# Mutating a minibinder against a GNAT acetyltransferase

A lone tryptophan sits in the binding site of this target, a GNAT family acetyltransferase from Alphaproteobacteria. The site also includes charged side chains, a methionine-rich strand and part of a helix.

Target sequence: MQVRPASTGEINHLAQVWHDAWHGSHAALAPPELVRLRTLASFRDRLAVMLPGISVAGPAGAPLGFCAIRNDELYQLFVSSQAHGTGIAAALIADAEARLAARGVELAWLACAIGNNRAARFYEKSGWRNAGQFVMMSETSNGPFPVDQWRFEKRLTRSA

Starting binder, 68 residues: MNEYKLLVKLQREDKEKAIEYYIKVFRKYFKDKIKKGDKLRFEVKNGYLYFYFNDDKDPVAIFPLLAQ

Backbone model:
């Protein structure tokens, strides 16, 4: 499975992937107001802004998963349920770490929803360490919204 | 109204005004946590706006600066 840059033509499909995966993992964890704000259109808008930092895996025009990097952050990683168990998540996080390292990022971080134990275990298995909690002011169509998060970190410039 | 798109535009056009807006948002959401005598500090680091109370080493809140 090849990881490659996302194209503009893939934004609508990726919005559907993100929407479905986010609600599947976050709807029971997130405040109800945030759940209502996380519409398909909201994901499309955010993808359009983030496109330069997005890599995907899966068929052209119909990717099965994506990762987005931003600054020193692994910003988003989501995989369609159709692709669970295929190694796509592992390929996407490895690509994200390589891209962050290529930018000179020494300590990468990510925000993981508190209570998303499946994602937390995946990050730990991928060599990331839980560094505690903080409030991320998450982007919404109603402006920044406070969400309690676990911060995970990984040092990229040192050999494991 | 789509505040996300407006904030992306504002950050691209006038980052300092976007930071002023984020300070207002922080005060709105943390008003019940701000006590008399508290000092609010913030810094821009690696494309994020970090907020701290007093001399705390850990940030209380982080805002992404959406347009770099």
């Amino acid at each position: 499975m090849q990881v490659r840059p996302a194209s503009t033509g893939e934004i609508n499909h990726l919005a559907q992937v993100w929407h479905d995966a986010w609600h599947g993992s976050h709807a029971a964890l997130a405040p109800p107001e945030l759940v209502r704000l996380r519409t398909l259109a909201s994901f499309r808008d955010r993808l359009a802004v983030m496109l330069p930092g997005i890599s995907v895996a899966g068929p052209a025009g119909a990717p099965l998963g994506f990762c987005a990097i931003r600054n020193d952050e692994l910003y988003q990683l989501f995989v369609s349920s159709q692709a669970h168990g295929t190694g796509i998540a592992a390929a996407l996080i490895a690509d994200a770490e390589a891209r962050l390292a290529a930018r000179g990022v020494e300590l990468a971080w990510l925000a993981c929803a508190i209570g998303n134990n499946r994602a937390a275990r995946f990050y730990e298995k991928s060599g990331w360490r839980n560094a505690g909690q903080f409030v991320m002011m998450s982007e919404t169509s109603n402006g920044p919204f406070p969400v309690d998060q676990w911060r995970f970190e990984k040092r990229l410039t040192r050999s494991a | 109204m789509n505040e996300y798109k407006l904030l992306v535009k504002l950050q691209r056009e006038d980052k300092e005004k976007a930071i002023e807006y984020y300070i207002k948002v922080f005060r709105k959401y943390f008003k019940d946590k701000i006590k008399k005598g508290d000092k609010l500090r913030f810094e821009v680091k690696n494309g994020y706006l970090y907020f701290y109370f007093n001399d705390d080493k850990d940030p209380v809140a982080i805002f992404p600066l959406l347009a770099q």

Every structure and outcome here is a prediction drawn from a computed model of the interface, with nothing measured. Each candidate mutates the parent sequence, the best design so far, and its mutations are carried forward only where stated.

## Y48L and A61L

In binder strand 2, Y48 hydrogen-bonds to target E73 and the R70 backbone and rests against N71 and the tryptophan, W109. Binder A61, in strand 3, grazes target V135 and M137. What are Y48L and A61L likely to do to binding?

Prediction: Likely diminish it greatly. No reliable bound arrangement emerges. Losing the tyrosine's network is a plausible cause, though A61L may contribute.

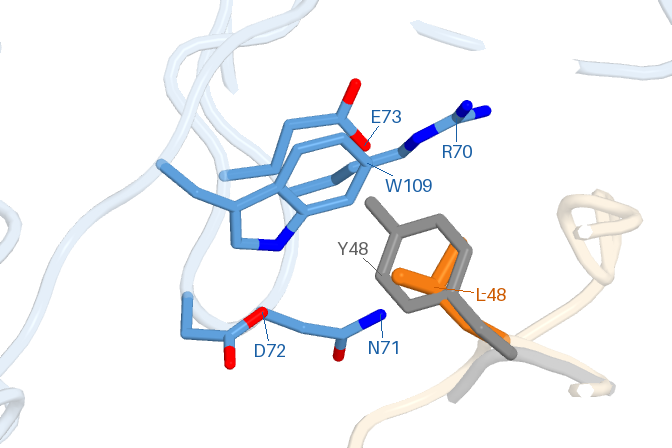
Y48L beside target R70, E73 and W109, with the old side chain gray, the new one orange and target residues blue. Dashes in these pictures mark polar contacts in a single prediction; the text counts only contacts that most of the models share.

## V25L and A61M

Binder V25, in helix 2, brushes target M137 and P144, while A61 skims target V135 and M137. Is binding impaired by V25L and A61M?

Prediction: Yes, impaired. M61 settles against target V135 and M137, but the binder loses contacts elsewhere, including a salt bridge to target D45. Added bulk may disturb the overall fit.

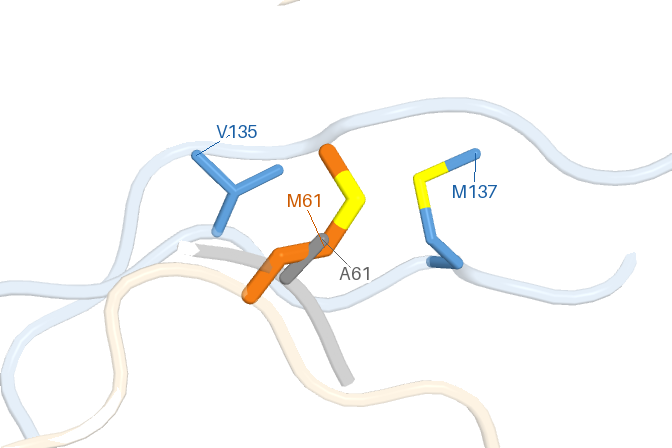
A61M with target V135 and M137.

## Y4T and Y48R

Binder Y4, in helix 1, lies against target D45, R46, V49 and E139; Y48 bonds to target R70 and E73. Do Y4T and Y48R damage the interface?

Prediction: Yes, binding likely suffers badly. T4 contacts the target's T140 loop instead. R48 forms a salt bridge with target E73 but sits near positive R70. Lost aromatic packing and charge repulsion could both matter.

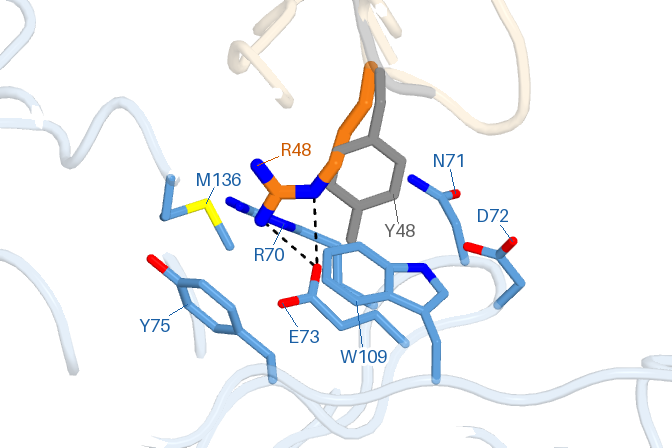
Y48R with target R70, E73 and W109.

## K5E and Q68N

Binder K5, in helix 1, forms a salt bridge with target D45, and terminal Q68 scarcely reaches target N71. Would K5E and Q68N be worth keeping?

Prediction: Not especially; modelled binding barely changes. E5 has no stable partner, while N68 hydrogen-bonds to target N71. The salt bridge may be dispensable, or the new bond may offset its loss.

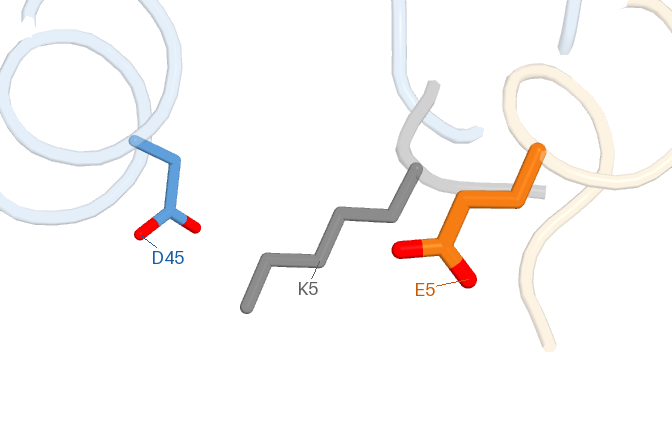
K5E with target D45.

## Y48N and A61V

Binder Y48 spans target R70, N71, E73 and W109, while A61 only brushes the methionine-rich strand. Do Y48N and A61V make this a weaker binder?

Prediction: Yes, a weaker binder. N48 bonds to target D72, and V61 meets target V135 and M137, but binder V60 loses its backbone bond to V135. Asparagine probably cannot replace the ring's reach and packing, and valine may disturb strand pairing.

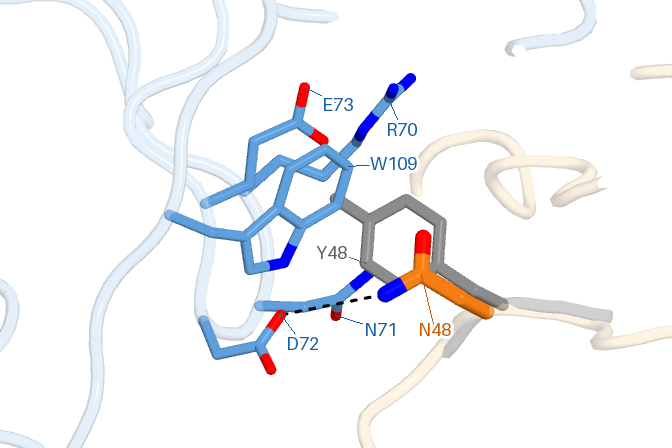
Y48N with target D72, E73 and W109.

## N2H and N46Y

In the binder's loops, N2 hydrogen-bonds to target D45, and N46 to target N71 and D72. What are N2H and N46Y likely to do to binding?

Prediction: Likely diminish it sharply. H2 disengages, and Y46 keeps the backbone bond to N71 but loses the bond to D72. The binder shifts, and its E3 leaves the target's S141 loop. The small polar residues may help hold it in position.

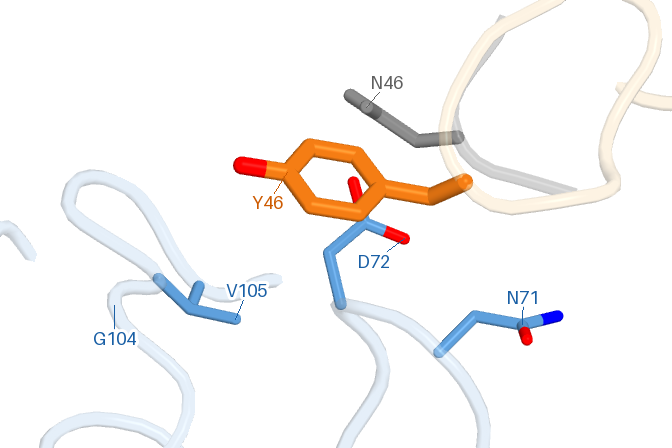
N46Y with target N71 and D72.

## F63M and L66K

Binder F63, in strand 3, rests on target M137 and P144, and loop residue L66 leans on target E139. Is binding impaired by F63M and L66K?

Prediction: Yes, impaired. M63 retains only M137, and K66 hovers near target R70 and N71 without pairing with E139. Reduced packing at either position could explain the decline.

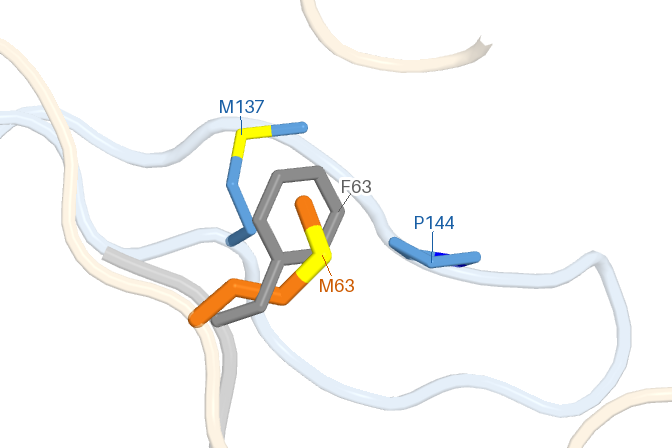
F63M with target M137 and P144.

## E3K and P64F

Binder E3, in helix 1, shares a backbone bond with target S141 and touches N142 and G143. Binder P64, in strand 3, contacts target R70, M136 and E139. Do E3K and P64F damage the interface?

Prediction: No, they likely benefit binding, and both enter the parent sequence. K3 keeps the same contacts, while F64 rests on target R70 alone. The contacts do not explain the gain, and neither mutation can take sole credit.

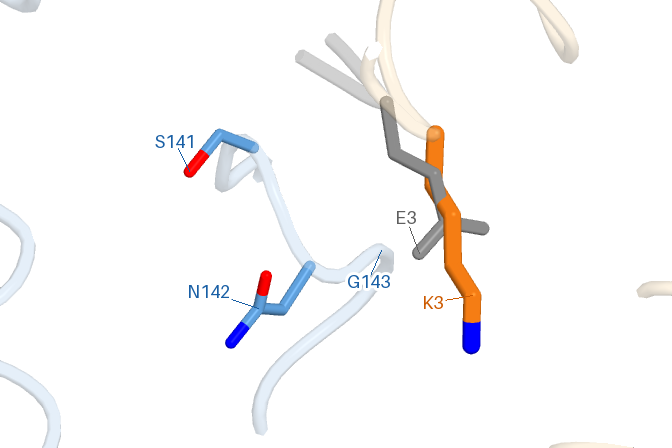
E3K with target S141, N142 and G143.

## I62T and F64R

Binder I62, in strand 3, pairs its backbone with target V135 and M137 and touches F134 and M136. F64 rests on target R70. Would I62T and F64R be worth keeping?

Prediction: Yes, modelled binding improves, and both join the parent sequence. T62 preserves the old contacts. R64 forms salt bridges with target E73 and E139 and lies along R70, Y75 and M136. Reaching both acids plausibly outweighs repulsion from R70, although the threonine may also contribute.

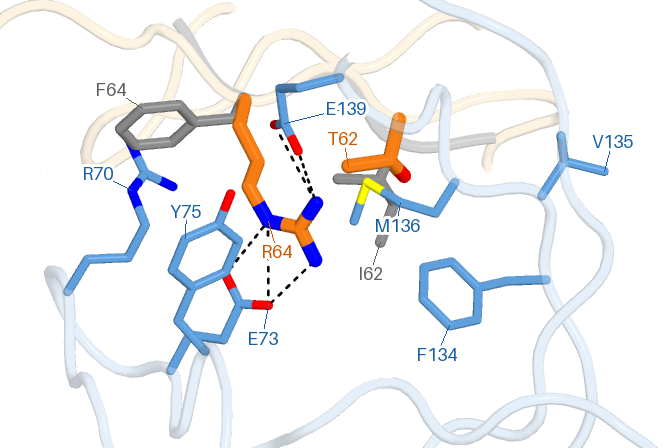
F64R and I62T with target E73, F134, M136 and E139.

## Y21V and A61I

Binder Y21, in helix 2, grazes target G143 and P144, and A61 now sits against target M137. Do Y21V and A61I make this a weaker binder?

Prediction: Yes, a far weaker binder. V21 makes no lasting contact. I61 reaches target V135 as well as M137, but binder R64 loses packing against target E139. Crowding at 61 is a possible cause, as is lost support within the binder at 21.

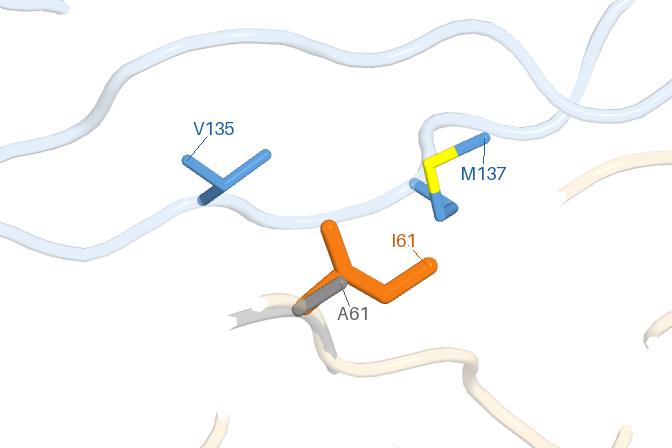
A61I with target V135 and M137.

## Y4F and T62A

Binder Y4 contacts target R46, V49 and E139, while T62 pairs with the methionine-rich strand. What are Y4F and T62A likely to do to binding?

Prediction: Likely nothing. F4 keeps the ring's contacts and adds target D45, and A62 retains both packing and backbone bonds. This suggests that neither hydroxyl is essential and that position 62 works largely through its backbone.

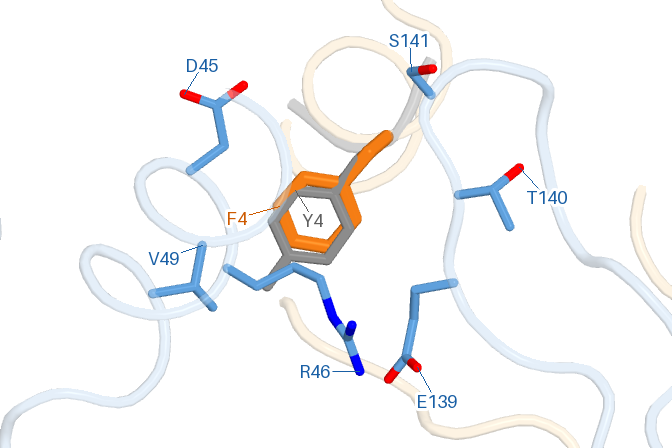
Y4F with target D45, R46, V49 and E139.

## Y4F and Q68N

Binder Y4 again starts against target R46, V49 and E139, and Q68 has no settled partner. Is binding impaired by Y4F and Q68N?

Prediction: No, it's preserved. F4 packs as in the previous candidate, and N68 stays unengaged. A second neutral result supports the idea that the ring matters more than its hydroxyl.

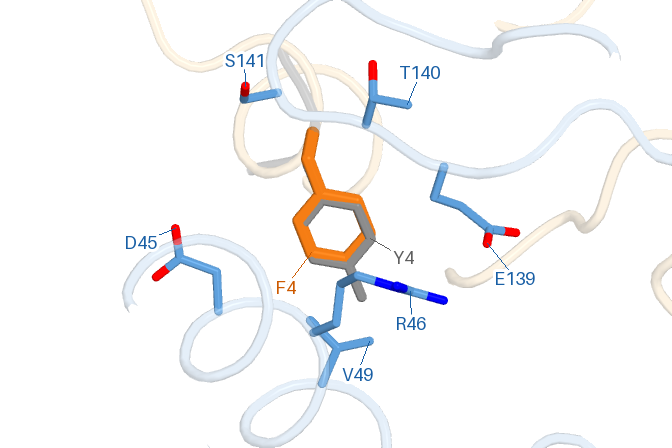
Y4F near target D45, R46, V49 and E139.

## R64F and L66P

Binder R64 bridges target E73 and E139, and L66 also touches E139. Do R64F and L66P damage the interface?

Prediction: Yes, binding likely suffers severely. F64 contacts target R70 and E139 but cannot form salt bridges, and P66 loses touch with the target. This fits a preference for arginine at 64, though proline may also distort the binder's tail.

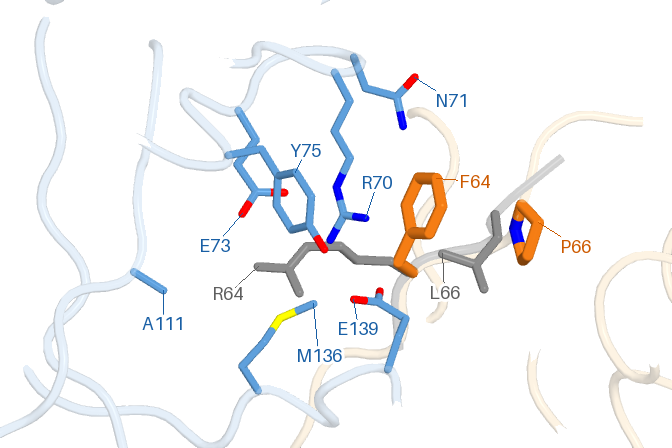
R64F and L66P with target R70, E73 and E139.

## Y4H and F63Y

Binder Y4 lies across target R46, V49 and E139, and F63 covers target M137 and P144. Would Y4H and F63Y be worth keeping?

Prediction: No, modelled binding declines. Y63 keeps both partners, but H4 retains only E139, and binder N2 and K5 let go of target D45. The smaller, more polar histidine may hold the target helix poorly, although its effect is not isolated.

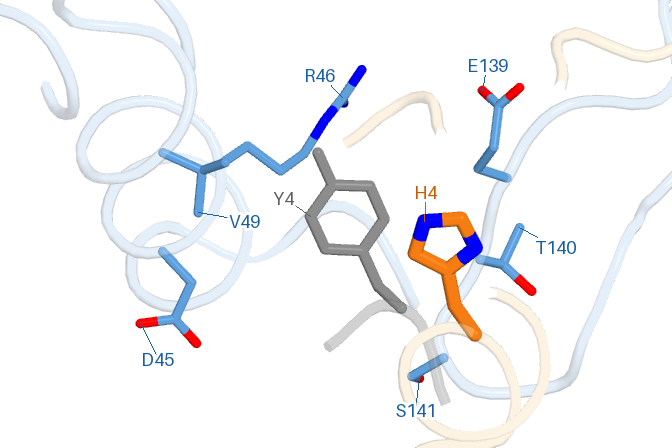
Y4H with target D45, R46, V49 and E139.

## F30W and N46H

Binder F30, in helix 2, lightly touches target V135 and M137, while N46 bonds to target N71 and D72. Do F30W and N46H make this a weaker binder?

Prediction: Not weaker, just about equivalent. W30 nestles against target V135, M137 and P146. H46 keeps the backbone bond to target N71 but drops D72. Gains and losses may cancel, or both may be small.

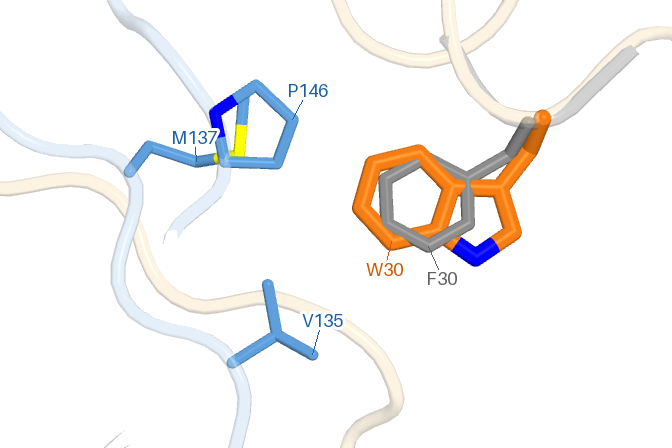
F30W with target V135, M137 and P146.

## K3R and R64E

Binder K3 shares a backbone bond with target S141, and R64 pairs with target E73 and E139. What are K3R and R64E likely to do to binding?

Prediction: Likely diminish it. R3 gains a salt bridge to target E139, while E64 hydrogen-bonds to target Y75 and loses both acidic partners. A negative charge probably suits this spot poorly, though K3R could share responsibility.

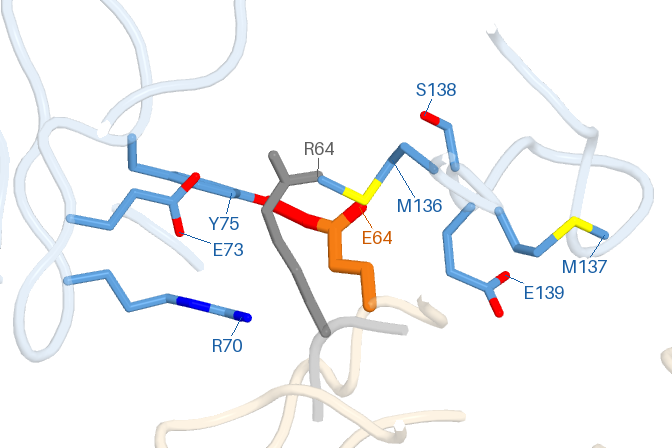
R64E with target E73, Y75 and E139.

## E3K, I62T and P64R together

The best design carries E3K, I62T and P64R, the last reached by way of phenylalanine. It is predicted to bind far better than the starting binder, and its interface is modelled with confidence.

Final sequence: MNKYKLLVKLQREDKEKAIEYYIKVFRKYFKDKIKKGDKLRFEVKNGYLYFYFNDDKDPVATFRLLAQ

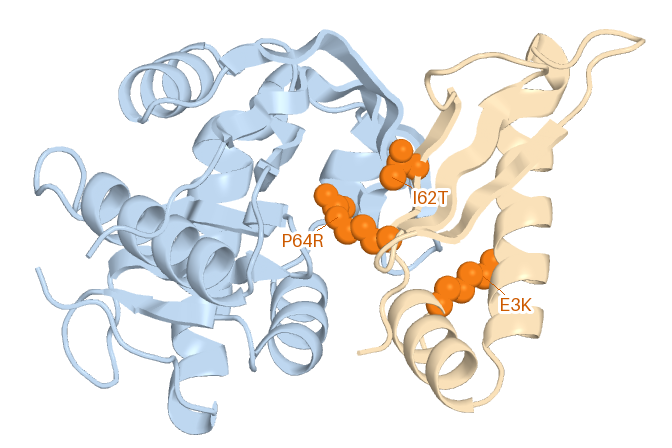
The final complex, with the target pale blue, the binder pale orange and the side chains changed by E3K, I62T and P64R as orange spheres.

## What this target wants from a binder

Because mutations come in pairs, preferences at single positions are inferences. The predictions favor a binder strand whose backbone pairs with target V135 and M137 at position 62, where threonine and alanine both serve. Beside it they favor phenylalanine at 63, against target M137 and P144, and arginine at 64, long and positive enough to bridge target E73 and E139.

They also favor tyrosine at binder position 48, combining hydrogen bonds with packing against target W109, and tyrosine or phenylalanine at 4, against the target helix. Lysine at 3 accompanies a predicted gain, though its hydrogen bond comes from the backbone.

The predictions argue against enlarging binder A61, placing smaller or charged residues at 48, using small polar residues at 4, or giving up R64. Replacing binder N2 or L66 also appears only in candidates that fare worse. A new contact alone is a poor guide, since several candidates gain one while predicted binding falls.